Biochemist: The target is an IrrE N-terminal-like domain-containing protein from Dellaglioa: MSMYLEIKDTLLSIAAKNNITVIENEMLTADNPDIAVINNRGILMNVNASTDVSYLYRMAHELSHILYGDSDSQTAYQFSPYSRKKEEINAHRNAIKLLMSIQMPTNPNTFMEYYNVPEWLLSDVEREFKKQLD

The starting minibinder is: MTKKDKERRENYLAYIDYFLENFPDLPKLAKKVKKLKKKLEKNPDFSKLSKKDRILLGVVIFLVLEKEEKK

Here is the predicted structure of the unmutated complex.
Amino acid sequence: MSMYLEIKDTLLSIAAKNNITVIENEMLTADNPDIAVINNRGILMNVNASTDVSYLYRMAHELSHILYGDSDSQTAYQFSPYSRKKEEINAHRNAIKLLMSIQMPTNPNTFMEYYNVPEWLLSDVEREFKKQLD
Amino acid sequence: MTKKDKERRENYLAYIDYFLENFPDLPKLAKKVKKLKKKLEKNPDFSKLSKKDRILLGVVIFLVLEKEEKK
Repeated sequence: MSMYLEIKDTLLSIAAKNNITVIENEMLTADNPDIAVINNRGILMNVNASTDVSYLYRMAHELSHILYGDSDSQTAYQFSPYSRKKEEINAHRNAIKLLMSIQMPTNPNTFMEYYNVPEWLLSDVEREFKKQLD
Repeated sequence: MTKKDKERRENYLAYIDYFLENFPDLPKLAKKVKKLKKKLEKNPDFSKLSKKDRILLGVVIFLVLEKEEKK
């Protein structure tokens, strides 16, 4: 089984264990985002997304919104710009942590290249890599 | 409007209509979705939808598909 499929199967297993619904959707146009639907504990992945960031990283990022994010249980279907903005930074950091725990990279640059992680996150990847070396 | 754009608009409107008919317990969301419906009926070009509109469309599609999976 390829490394891609092993990581994807692990992410889907984590979602199932945590009662998170993952829908991989082919009907949205390329300019639509992946989304986390907090109150339904679900993510909608846009298979057609026109982004360089790898599918696996995007899946881990959306899962991190639900696994580790602050939910606003008072707001059933809201993606607050303020909460989501702060939440986006945390989701990146938690996605990096999650993916490294599934498969430890050789070094931070191999992680950046494999997942096509946005360059501004390099310091976060370096920091997490150092943490997980222990 | 291209033939592909017309088909996409019709598909999205079908999901929206399903949501509005089958999720009566979400009136605050339904109000936002009705506004989205009017935008899609007037404007065939999805590139002109705001980021919030695109997220709302994704939420509607998720809810409809989730409901269908649980049948």

Structural biologist: All structures and binding outcomes here are computed predictions, not measurements.

Biochemist: I only have budget for improvements. Does Arg8→Tyr with Leu63→Lys qualify?

Structural biologist: The binder's Arg8, in helix 1, rests on target Thr29, and its Leu63 grazes target Asn40. The pair doesn't qualify; predicted binding is flat. Tyr8 spreads over target Met27, Leu28 and Thr29 and hydrogen-bonds to Asn48, while Lys63 bonds to Asn40, for no net gain.

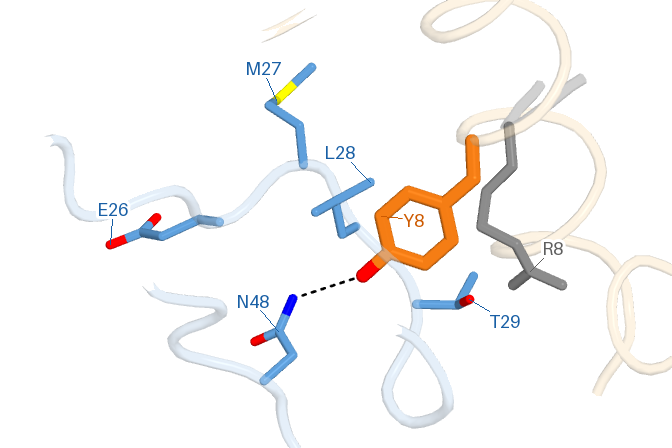
Arg8→Tyr near target Met27, Thr29 and Asn48, with the old side chain gray, the new one orange and the target blue. In every panel, a dashed line is a polar contact in that particular model; the text counts only contacts that most of the models share.

Biochemist: Should I prioritize Leu26→Phe?

Structural biologist: Leu26 sits in a binder loop without steady target contact. There's no particular reason to; predicted binding is about unchanged. Phenylalanine finds no partner either, and binder Ile61 loses contact with target Leu28.

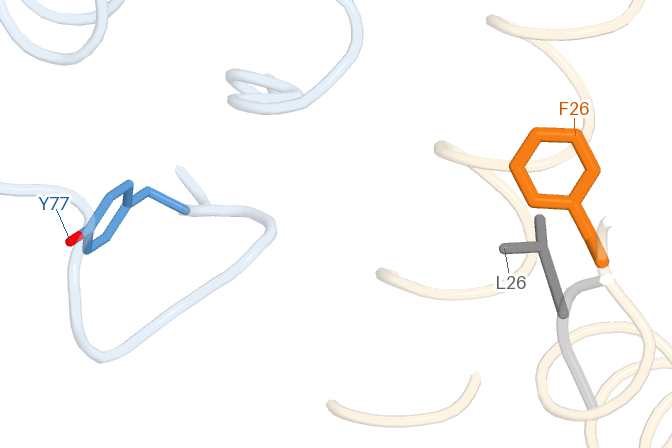
Leu26→Phe, shown with target Tyr77.

Biochemist: How does Phe62→Ser affect the favourability of binding?

Structural biologist: Phe62, in binder helix 3, covers a largely hydrophobic patch: target Thr21, Ile23, Val37, Asn40, Gly42, Ile43 and Leu44. Predicted favourability hardly moves. However, the binder docks differently, with Ser62 hydrogen-bonding to target Gln78, so this says little about serine on the original patch.

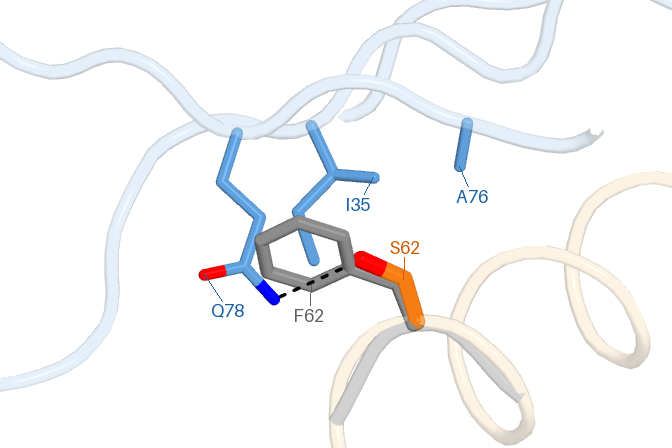
Phe62→Ser near target Ile35, Ala76 and Gln78, with the old binder laid onto the new pose.

Biochemist: Does Leu29→Glu help or hurt?

Structural biologist: Leu29, in binder helix 2, has no lasting target contact. The edit helps predicted binding greatly and enters the baseline. Glu29 has no steady partner either, so contacts don't explain the gain. Perhaps an acid suits this lysine-rich helix.

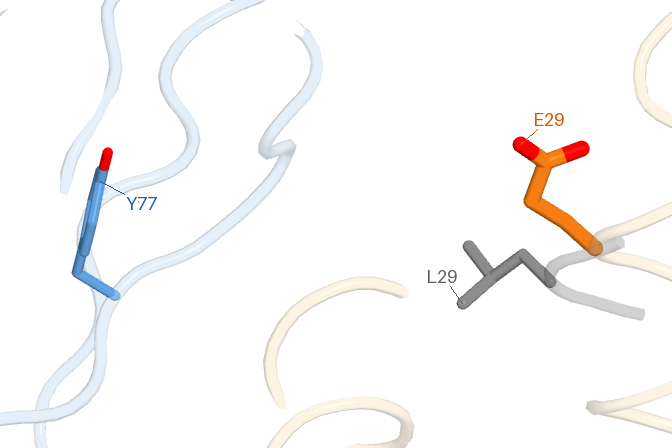
Leu29→Glu, shown with target Tyr77.

Biochemist: Does Phe62→Trp earn a place in my budget?

Structural biologist: Phe62 still covers the target patch around Ile23 and Val37. It doesn't; predicted binding drops sharply. No reliable pose emerges, possibly because the larger ring is harder to seat.

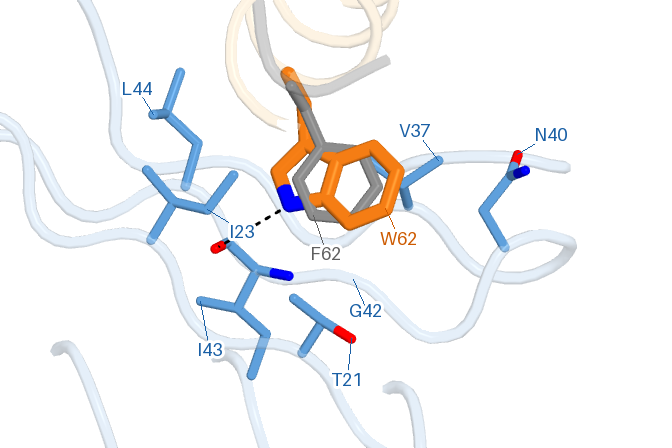
Phe62→Trp beside target Ile23, Val37 and Leu44.

Biochemist: Should Tyr12→Phe be a priority?

Structural biologist: Tyr12, in binder helix 1, lies against target Leu28 and hydrogen-bonds to the Thr29 backbone. No; predicted binding falls. Phe12 touches target Met27 and Leu28 but cannot make that bond, and binder Ile61 leaves Leu28. Either loss might matter in this baseline.

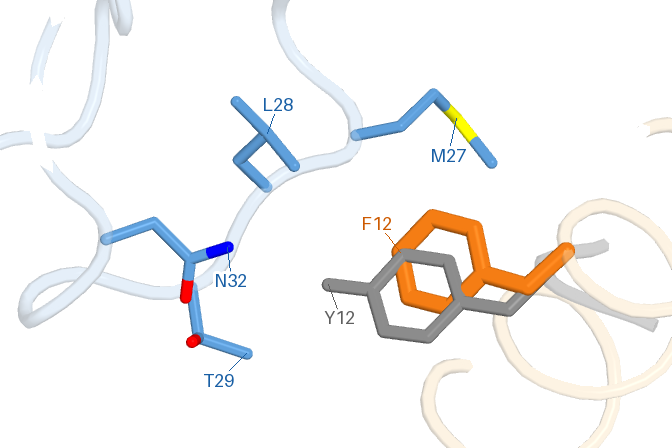
Tyr12→Phe beside target Met27, Leu28 and Thr29.

Biochemist: What do Leu57→Ile and Phe62→Met together do to favourability?

Structural biologist: In binder helix 3, Leu57 leans on target Leu28 and Phe62 on the hydrophobic patch. Predicted favourability plunges. The model cannot place the binder confidently, and neither edit can be blamed separately.

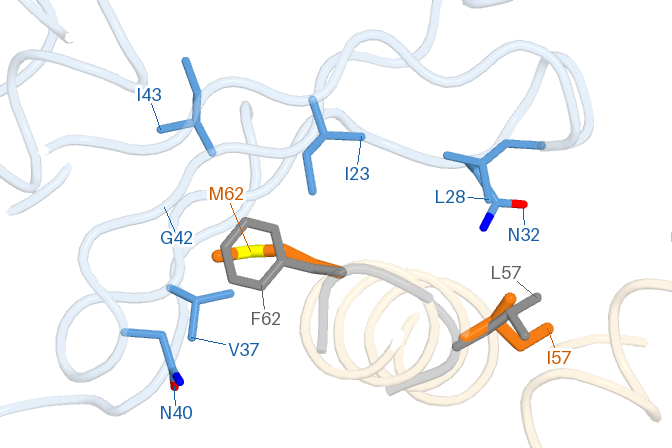
Leu57→Ile and Phe62→Met near target Ile23, Leu28 and Val37.

Biochemist: Does Ile55→Asn help or hurt?

Structural biologist: Ile55, in binder helix 3, rests against target Gln78. The edit hurts predicted binding badly. There's no trustworthy pose to inspect, though asparagine's poor helix-forming tendency could contribute.

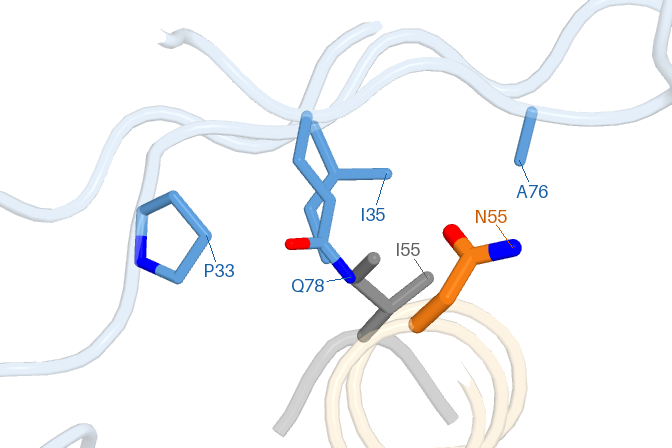
Ile55→Asn near target Pro33, Ile35 and Gln78.

Biochemist: Is Ser47→Tyr with Phe62→His worth funding?

Structural biologist: Ser47, in a binder loop, brushes target Asp31, and Phe62 occupies its usual patch. It isn't; predicted binding falls steeply. Docking becomes uncertain. Polar histidine may suit that greasy surface poorly, but Tyr47 could also be responsible.

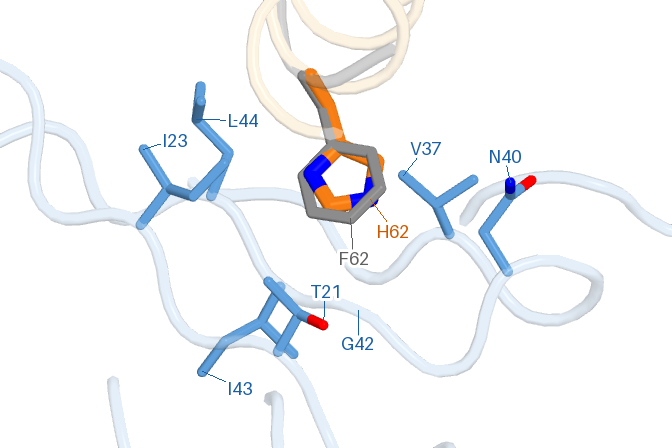
Phe62→His near target Ile23, Val37 and Leu44, with the variant laid onto the earlier design's pose.

Biochemist: Should I prioritize Arg8→Leu?

Structural biologist: The binder's Arg8 lies against target Thr29. No, deprioritize it; predicted binding falls. Leu8 touches target Met27 instead, perhaps lacking the reach that lets arginine and tyrosine meet Thr29.

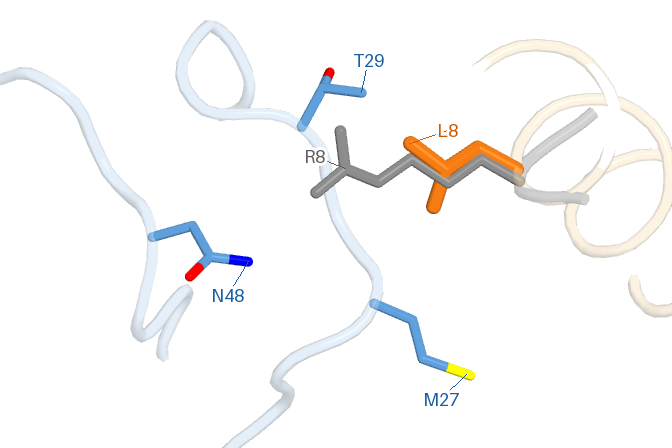
Arg8→Leu near target Met27, Thr29 and Asn48.

Biochemist: How does favourability respond to Asn11→Tyr with Lys51→Arg?

Structural biologist: Asn11, in binder helix 1, has no steady partner, and Lys51, in helix 3, skims target Gln78. Predicted favourability rises, and both edits join the baseline. Tyr11 hydrogen-bonds to target Asn25 and lies on Met27, Arg51 settles against Gln78, and binder Arg8 gains a bond to the Met27 backbone. The larger side chains plausibly bridge gaps, though their contributions can't be separated.

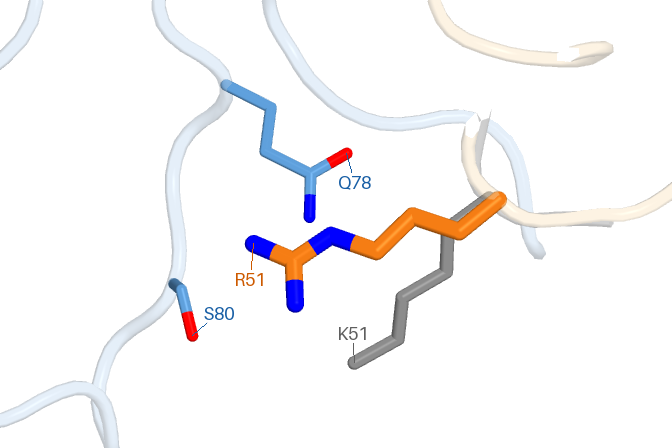
Lys51→Arg beside target Gln78 and Ser80.

Biochemist: Does Gly58→Ala help or hurt?

Structural biologist: Gly58, in binder helix 3, only grazes target Ile35 and Leu44. The edit hurts predicted binding. Ala58 presses on Ile35 and binder Ile61 reaches Leu44, so contacts increase, but even a methyl group may crowd this close approach.

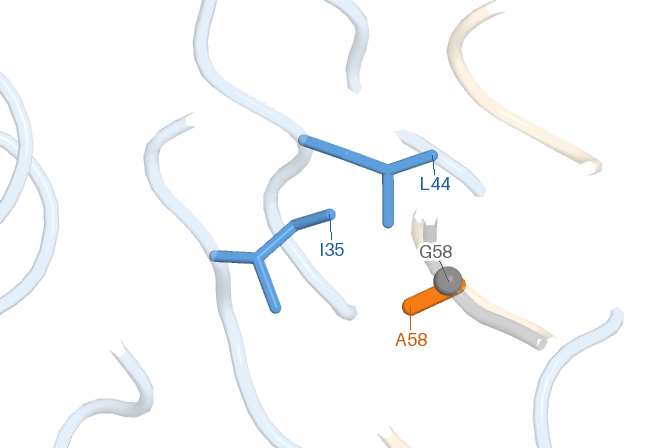
Gly58→Ala beside target Ile35 and Leu44.

Biochemist: Does Ile55→Ser qualify as an improvement?

Structural biologist: The binder's Ile55 sits against target Gln78. It doesn't; predicted binding is roughly flat. Ser55 brushes target Pro33 and Ile35, and binder Ile61 picks up Leu44. This baseline apparently needs no hydrophobic side chain at 55, so polarity alone is an unlikely explanation for the asparagine result.

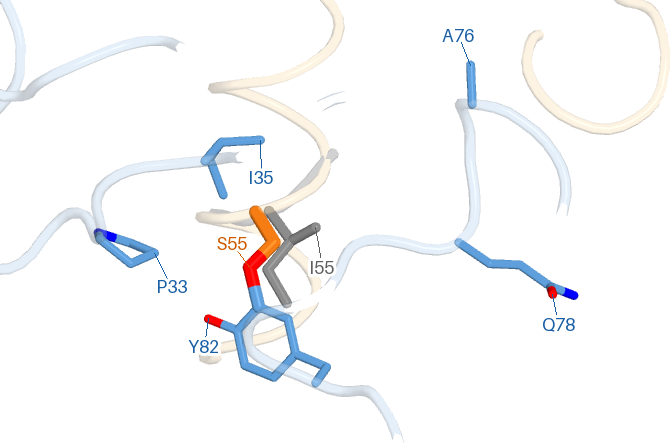
Ile55→Ser near target Pro33, Ile35 and Gln78.

Biochemist: Should I prioritize Tyr12→Phe on the present baseline?

Structural biologist: The binder's Tyr12 now touches target Leu28 and hydrogen-bonds to Asn32 and the Thr29 backbone. Yes; predicted binding rises, and Phe12 is carried forward. It lies on target Met27 and Leu28, while binder Arg51 gains Pro33. The same edit hurt before Tyr11 and Arg51 arrived, so its value seems to depend on them. Perhaps Tyr11's anchoring makes the hydroxyl dispensable.

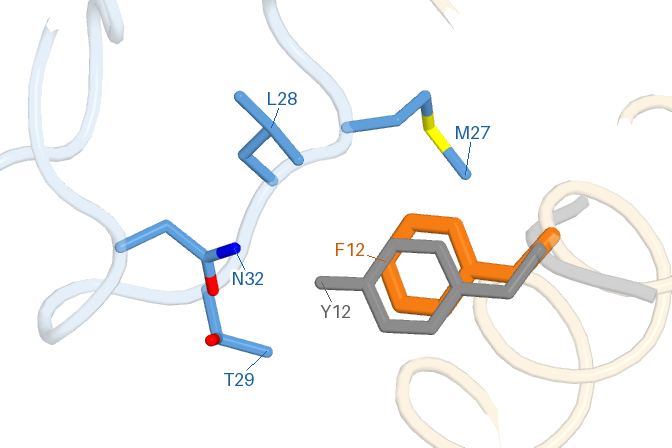
Tyr12→Phe beside target Met27, Leu28, Thr29 and Asn32.

Biochemist: How does Arg54→Tyr affect favourability?

Structural biologist: Arg54, in binder helix 3, lies along target Asp31 and Asn32, with a salt bridge to the former and a backbone hydrogen bond to the latter. Predicted favourability goes down. Tyr54 touches both, plus Pro33, but loses those bonds, and the missing charge probably matters. Binder Arg51 and Val59 also release target Pro33 and Ile35, respectively.

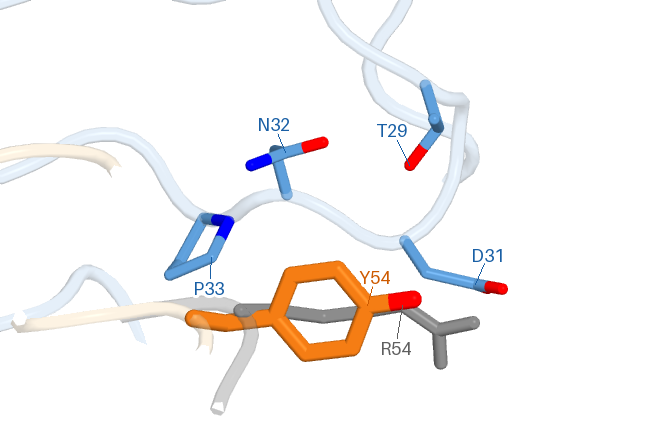
Arg54→Tyr beside target Asp31, Asn32 and Pro33.

Biochemist: Does Leu49→Ile with Phe62→Trp help or hurt?

Structural biologist: Leu49, in a binder loop, has no steady target contact, while Phe62 covers the hydrophobic patch. The pair hurts predicted binding severely. Ile49 remains unengaged. Trp62 keeps the patch and hydrogen-bonds to the backbones of target Thr21 and Ile43, but binder Glu66 loses its bond to Asn40, and Val59 leaves Ile35. The bulkier ring may nudge the helix.

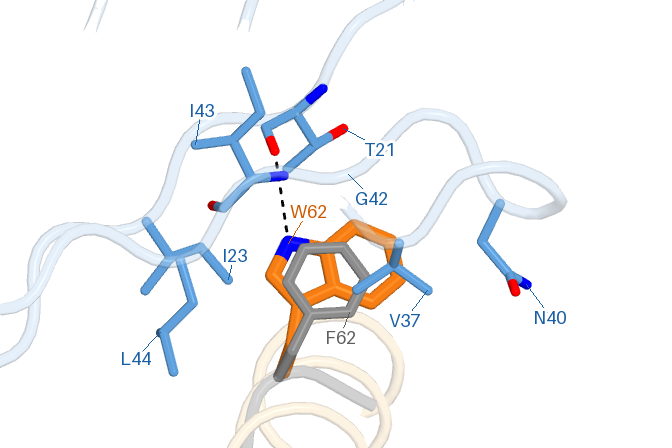
Phe62→Trp near target Thr21, Asn40 and Ile43.

Biochemist: Can my budget justify Arg8→Tyr with Ile55→Arg?

Structural biologist: The binder's Arg8 touches target Met27 and Thr29 and bonds to the Met27 backbone; its Ile55 now meets target Phe79. It can't; predicted binding drops sharply. Tyr8 keeps only Thr29, Arg55 moves onto target Ile35, Ala76 and Gln78, and binder Phe12 trades Met27 and Leu28 for Thr29. That loosened hold on the target loop may be the cost, whichever edit causes it.

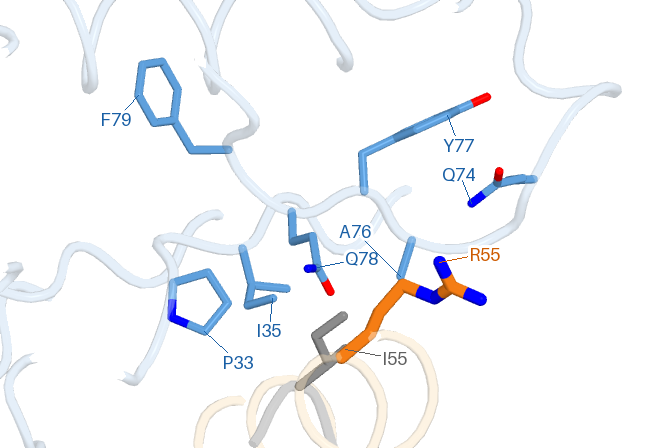
Ile55→Arg near target Ile35, Ala76, Gln78 and Phe79.

Biochemist: Should I prioritize Phe62→Trp alone on this baseline?

Structural biologist: The binder's Phe62 again starts on the patch around target Ile23. No; predicted binding falls, though less than with Leu49→Ile, suggesting that edit adds its own penalty. Trp62 makes the same backbone bonds, and binder Glu66 and Val59 again lose target Asn40 and Ile35. The extra bonds apparently don't repay the disturbance.

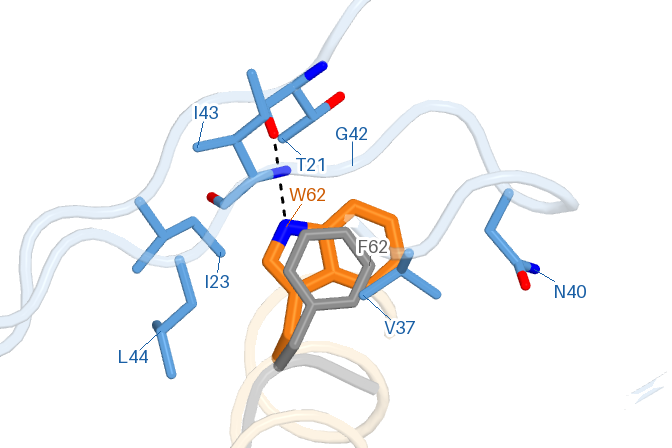
Phe62→Trp beside target Thr21, Val37, Asn40 and Ile43.

Biochemist: What does Glu7→Ile do to favourability?

Structural biologist: Glu7, in binder helix 1, lies against target Met27. Predicted favourability declines. Ile7 scarcely reaches Met27, so length may matter more here than hydrophobicity.

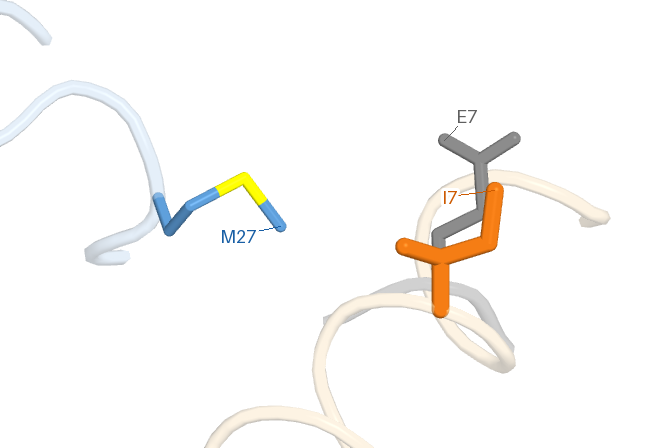
Glu7→Ile beside target Met27.

Biochemist: Which design is best overall?

Structural biologist: The one carrying Asn11→Tyr, Tyr12→Phe, Leu29→Glu and Lys51→Arg. It has a confidently modelled interface and is predicted to bind far better than the start: MTKKDKERREYFLAYIDYFLENFPDLPKEAKKVKKLKKKLEKNPDFSKLSRKDRILLGVVIFLVLEKEEKK

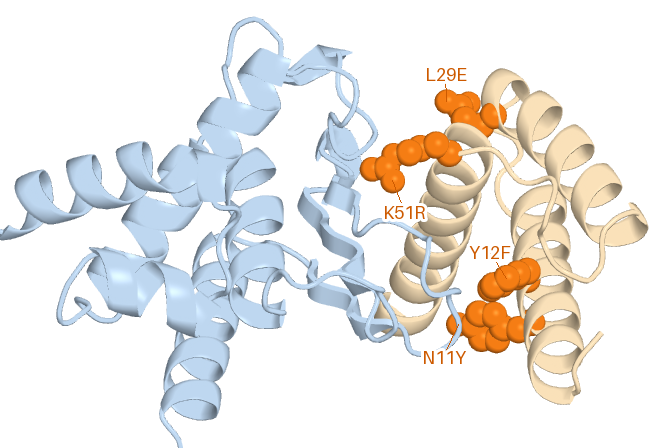
The final complex, with the target pale blue, the binder pale orange and side chains that differ from the start as orange spheres.

Biochemist: So what does this target want from a binder?

Structural biologist: The predictions favor phenylalanine at binder position 62, on the target patch around Ile23, Val37 and Leu44. Beside it, binder Leu65 touches target Ile23 and Glu66 bonds to Asn40.

For the target's Met27–Thr29 loop, they favor long side chains at binder Glu7 and Arg8 and aromatic rings at Tyr11 and Phe12, with Leu57 against target Leu28. Phe12 pays off only in the baseline containing Tyr11 and Arg51. They also favor a positive binder Arg54 facing target Asp31, tiny Gly58 where the surfaces approach, and Glu29 outside the interface.

They argue against tryptophan at binder position 62, asparagine at 55, alanine at 58, tyrosine at 54, and shorter hydrophobic side chains at 7 and 8. Extra contacts alone are a poor guide, since several variants gain them while predicted binding falls.